# Designing a minibinder against a phage GroES

An exposed β-strand poses a mixed chemical problem. Its backbone offers hydrogen bonds that demand precise geometry, while the surrounding side chains range from oily to charged. A binder must compensate for the water it displaces from the polar groups while fitting the nonpolar ones. Here the target was the GroES molecular chaperone protein from unclassified Caudoviricetes, and the binder had 83 residues.

Target sequence: MSFKPVNTFVIVKRREEDAKSQGGIIISGSVDKNIFTVVAKNDLVSFVEPGDTVIINIREAAEIDDVHFAVDAKHIFTKVAK

Starting binder: QDDDYEYRFEFNRENLLQALEENPDNFEEEADDYKEDFIDQVEESFSDLSDDYLDDLKSQVEDNVDDVKDEFREELRERKAAS

Computed backbone of the complex, before any changes:
Amino acid sequence: MSFKPVNTFVIVKRREEDAKSQGGIIISGSVDKNIFTVVAKNDLVSFVEPGDTVIINIREAAEIDDVHFAVDAKHIFTKVAK
Amino acid sequence: QDDDYEYRFEFNRENLLQALEENPDNFEEEADDYKEDFIDQVEESFSDLSDDYLDDLKSQVEDNVDDVKDEFREELRERKAAS
């Protein structure tokens, strides 16, 4: 058995629906800024699938653009189901 | 009554176990740091919930991390006994 370094990156997207405020006014204390939806993953990642809602360690994530982040699967704390 | 927002966490337990394995001499501190980071994120992500519900989610995080820490401690003890 051997351990190989593997690319376990996951691409997540900040939930836009959670960022909207009613009436078009941004209300301080927005609660879902750091809740993400999985967009893509390397096939080596088994914990999550695209479409899953996750809580990640945002301090370990790399920003790709305003709403997309890359994070190693090991920095995903949990999946969240409703 | 209906529980419209019953959040269910599926914890990434294997990730935590693997992280503790990478630094086993300091695993309790590593687990405690992970717990703190996780709880901070829960507070930020779910701050709109009632205080009781938020406390329940935080307790679930604490219990899960503490369970993994205990599991890892037992695993280390078993390795020593087997060697």

Every verdict on binding, like every structure, came from prediction rather than measurement.

In the starting model, the binder's strand paired with target residues F77 to A81, its first helix lay beside target K74, and its second helix covered target I35, I55 and F77. Each variant was built on the best design so far, the parent, and its mutations were carried forward only if it improved on that parent.

## The paired strand and its surroundings

Variant E10W, F11M, N12S, Q41H was predicted to lower affinity sharply. In the parent, binder E10 formed a salt bridge with target K79, N12 hydrogen-bonded to the backbone of target A73 and I76, and Q41 rested on target I55 and F77. Serine may have been too short to replace the asparagine, but the variant could not be placed reliably, leaving the cause open.

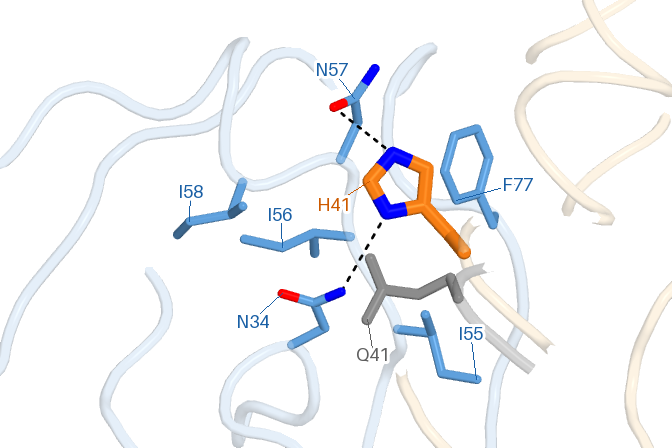
Q41H, with the old side chain gray, the new one orange, and target residues including I55 and F77 blue. Throughout, dashed lines are the polar contacts of just the one model drawn; the text goes by what most predictions agree on, which may be fewer bonds.

R8T, F9L, E10T and N15G made the binder better at holding the target, according to the prediction, and this variant became the parent. Both threonines kept the backbone hydrogen bonds to the target, and their β-branching generally suits strands. Binder L9 retained contact with target V80 but not T78, G15 gave up a hydrogen bond to target K74, and the salt bridge to target K79 disappeared. Gains elsewhere may have compensated: binder E22 and D40 formed salt bridges with target K74 and R59, and D37 hydrogen-bonded to target N57.

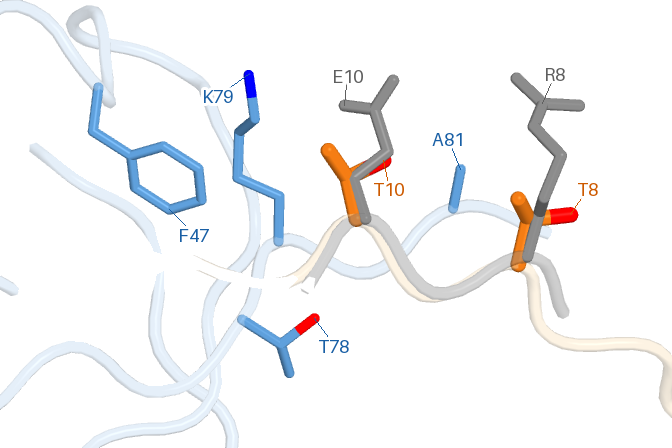
E10T and R8T beside target T78, K79 and A81.

With L9A and E44K, the modelled binder underperformed the parent. Alanine no longer reached target V80, and lysine lost the hydrogen bond that E44 had made to target N34. Either loss could have mattered, and a new contact between binder T10 and target F47 did not make up the difference.

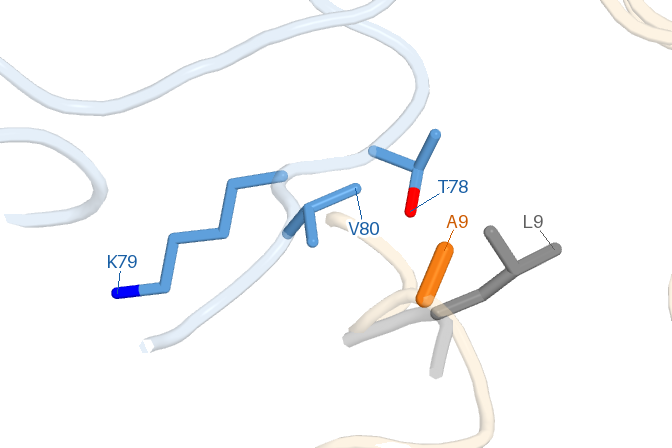
L9A beside target T78, K79 and V80.

## The second helix and the nonpolar patch

Variant E6L, F11S, E21S, F46L was computed to be affinity-lowering. Binder F46 had spanned target I55 and V80, whereas the smaller leucine reached only I55. Binder D37 and D40 also lost their polar links to the target. The other mutated positions had little or no target contact, although F11S might have loosened the binder's own core.

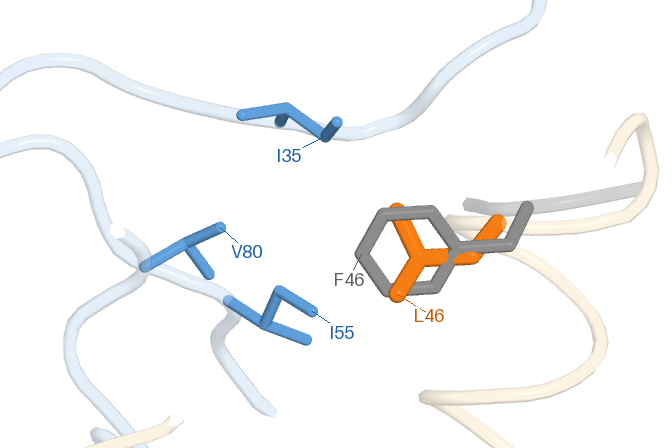
F46L near target I35, I55 and V80.

L9K, E22D, F38M and Q41L left the binder far worse at holding the target in the prediction, with no dependable binding geometry. The parent's L9, F38 and Q41 had together covered target V80, F77, T78 and I55. A charge facing valine was plausibly costly, and shortening E22 may have strained its salt bridge with target K74.

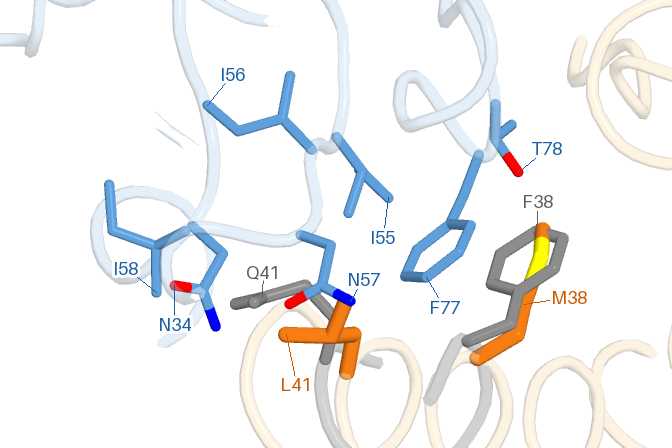
Q41L and F38M near target I55, F77 and T78.

Carrying E21K and F38W, the binder fell below the parent in predicted binding. Position 21 stayed clear of the target. Tryptophan kept phenylalanine's contact with target F77 but lost T78, and binder Q41 came away from target I55. Despite new contacts elsewhere, the larger ring seemed to fit less well.

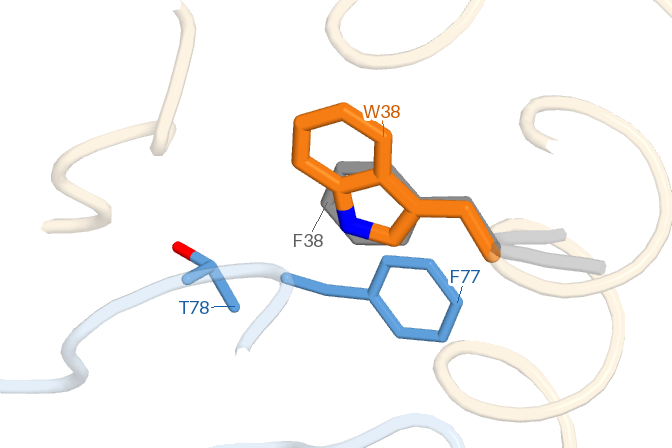
F38W beside target F77 and T78.

Variant E14D, Q18L, E21D, S45A was predicted to preserve affinity, so the parent stayed. Alanine exchanged serine's hydrogen bonds to the backbone of target K33 and N34 for contact with I55, while keeping I35. Binder L18 met target K74, and neither new aspartate engaged the target. Gains and losses apparently balanced.

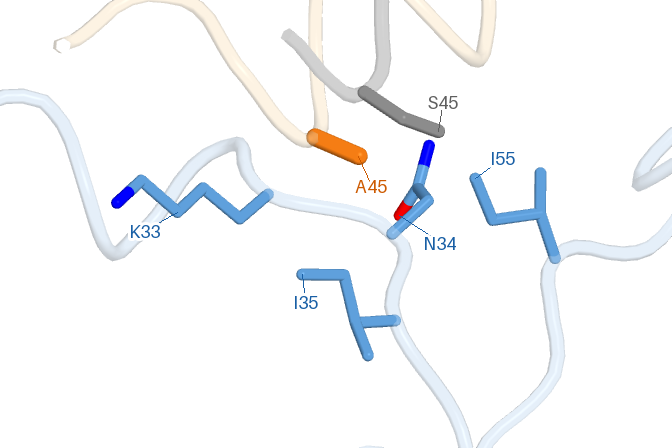
S45A among target K33, N34, I35 and I55.

Q41A and S45A made the binder no better or worse at holding the target, by the computed comparison, and were set aside. A45 made the same exchange as before, while A41 kept target F77 and lost I55. Binder Q41 thus appeared dispensable, at least when A45 covered target I55.

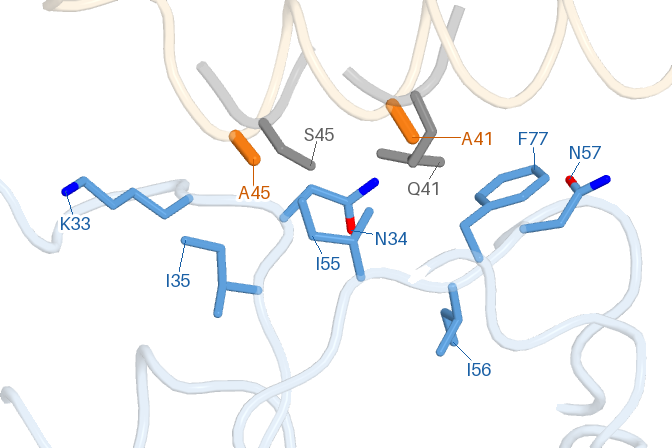
S45A and Q41A near target I35, I55 and F77.

With Y34H and F38Y, predicted binding was weaker than the parent's. Both rings still lay against target F77, and Y38 added a hydrogen bond to target T78. Binder D37 and D40 lost links to target N57 and R59, but so had an earlier neutral variant. The contacts therefore offered no clear explanation, though dehydrating more polar rings may have carried a cost.

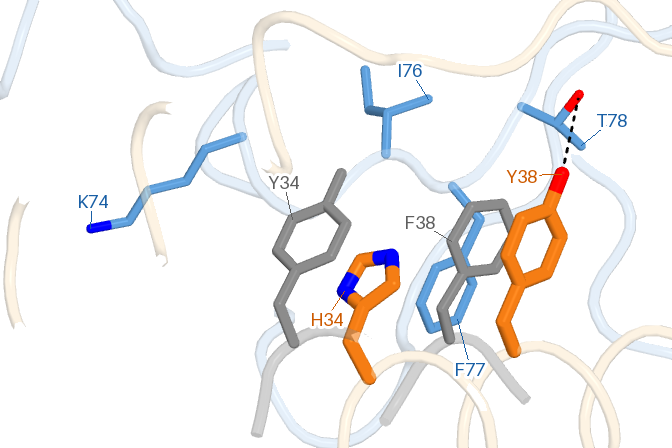
F38Y and Y34H around target F77 and T78.

## The loop after the strand and the helical faces

Variant N12F, G15D was expected to lower affinity greatly and yielded no trustworthy model of the complex. Binder N12 had touched target F47 and hydrogen-bonded to the backbone of A73, I76 and F77. A phenyl ring cannot replace an amide's hydrogen bonds, although aspartate might also have crowded the space left by glycine.

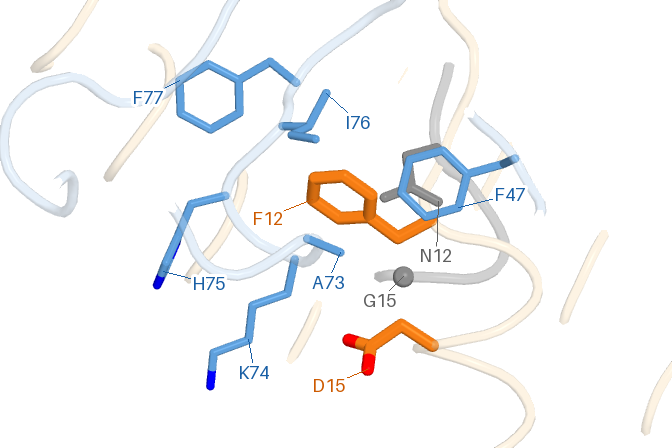
N12F and G15D near target F47, A73, K74 and I76.

E6W, E22F, Q41H and F46V weakened the binder's predicted hold on the target. F22 could not keep the salt bridge with target K74, and V46 reached neither I55 nor V80 of the target. H41 gained contacts, including a hydrogen bond to the backbone of target I58, but the losses seemingly outweighed them.

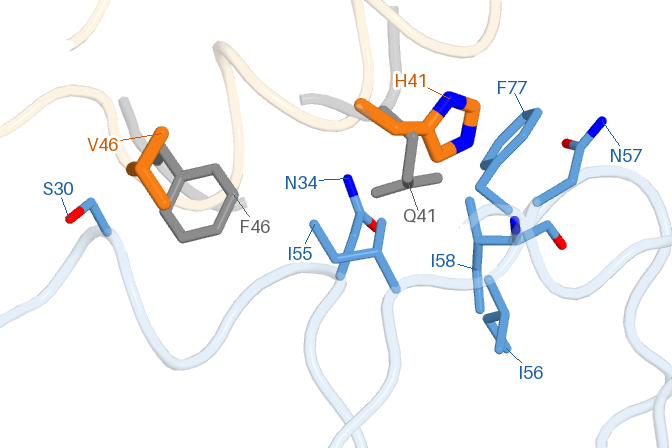
Q41H and F46V with target I55, N57, I58 and F77.

Given A19I and S45A, the modelled binder outperformed the parent and replaced it. Isoleucine reached target K74 and H75, which A19 had not, and A45 again settled against target I35 and I55. Lysine's long hydrocarbon stem can serve as a packing surface. Since S45A had appeared in neutral variants, A19I was the likelier contributor, but it was never tested alone.

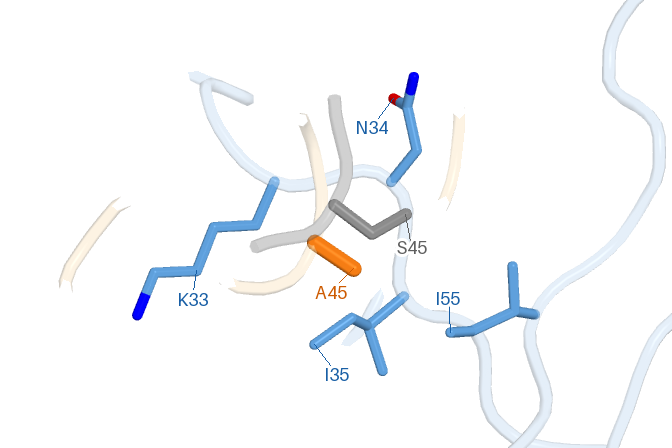
S45A facing target K33, N34, I35 and I55.

## The lysine-rich rim and the strand

Variant D2P, E44I was predicted to enhance affinity and became the parent. Binder E44 had by now only grazed target D32, K33 and N34, whereas isoleucine nestled against the latter two. Added packing, or removal of a negative charge near target D32, may have helped. Position 2 made no lasting contact, though an indirect effect of proline remained possible.

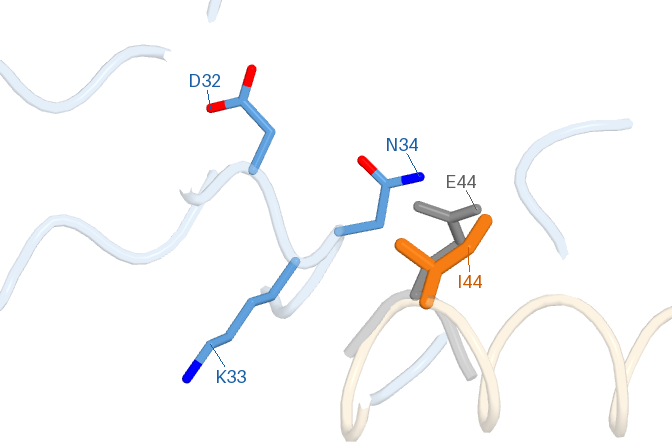
E44I beside target D32, K33 and N34.

E6N and E22Q made the binder much worse at holding the target, according to the prediction. In this parent, binder E6 and E22 formed salt bridges with target K82 and K74. The neutral amides lost both, and binder I19 came away from target K74 and H75. These seemingly conservative mutations suggested that charge pairing helped secure the rim.

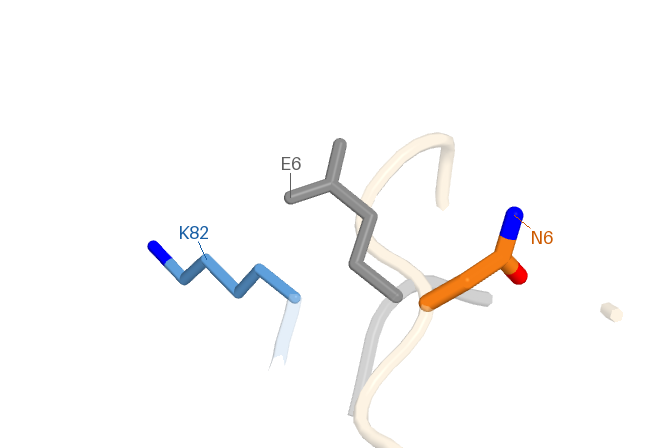
E6N beside target K82.

With T10M, F11N, E22Q and A45I, the binder trailed the parent in computed binding. M10 preserved strand pairing and N11 added hydrogen bonds to target T78, but Q22 again lost the salt bridge to target K74. I45 reached target N34 while binder I44 lost its contacts, perhaps through crowding.

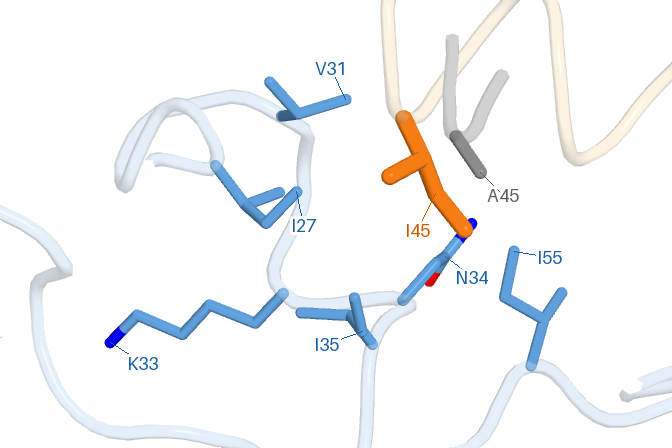
A45I among target K33, N34, I35 and I55.

Variant L9K, E14Y was predicted to be strongly affinity-lowering. K9 lost contact with target V80, Y14 found target F47, A73 and K74, and the binder shifted, breaking the backbone hydrogen bond between its T8 and target A81. Lysine may have been unable to anchor the strand, or tyrosine may have drawn the binder out of position.

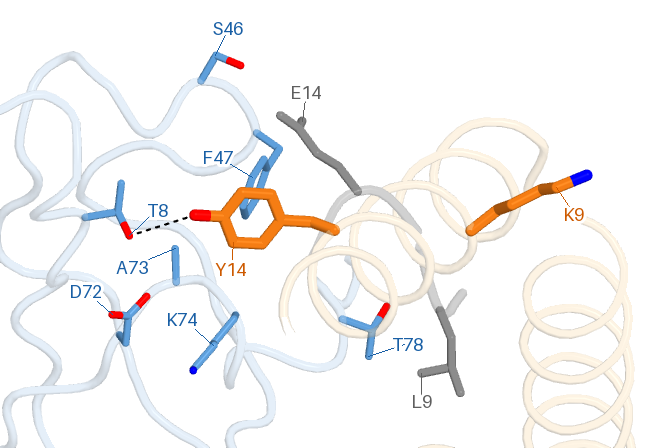
E14Y and L9K with target F47, A73, K74 and T78.

## The whole interface

The best design carried D2P, R8T, F9L, E10T, N15G, A19I, E44I and S45A. Its interface was modelled with confidence, and its predicted binding far exceeded that of the starting binder.

Final binder: QPDDYEYTLTFNREGLLQILEENPDNFEEEADDYKEDFIDQVEIAFSDLSDDYLDDLKSQVEDNVDDVKDEFREELRERKAAS

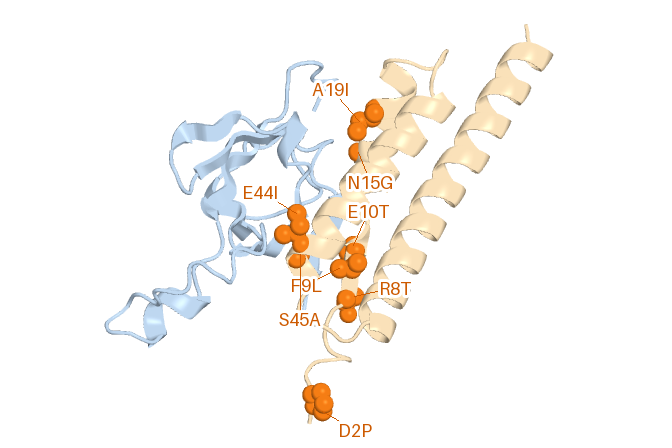
The final complex, with the target pale blue, the binder pale orange, and side chains that differ from the start as orange spheres.

The predictions favored a binder strand paired with target F77 to A81, with threonines at positions 8 and 10, a sizeable nonpolar residue at 9 against target V80, and N12 bonding to the target backbone. On the second helix, they favored Y34 and F38 over target F77, F46 across target I55 and V80, a small residue at 45, and isoleucine at 44 against target K33 and N34. At the rim, they favored I19 against target K74 and H75, and acids facing the target's basic residues: E6 with K82, E22 with K74, D37 with R59 and D48 with K33.

Variants fared worse in the predictions when they put alanine or lysine at binder position 9, replaced N12 or F38, shrank F46, or removed the charge of E22. The same held for replacing F11, despite its scant target contact. Because mutations always came in groups, each of these preferences remained an inference.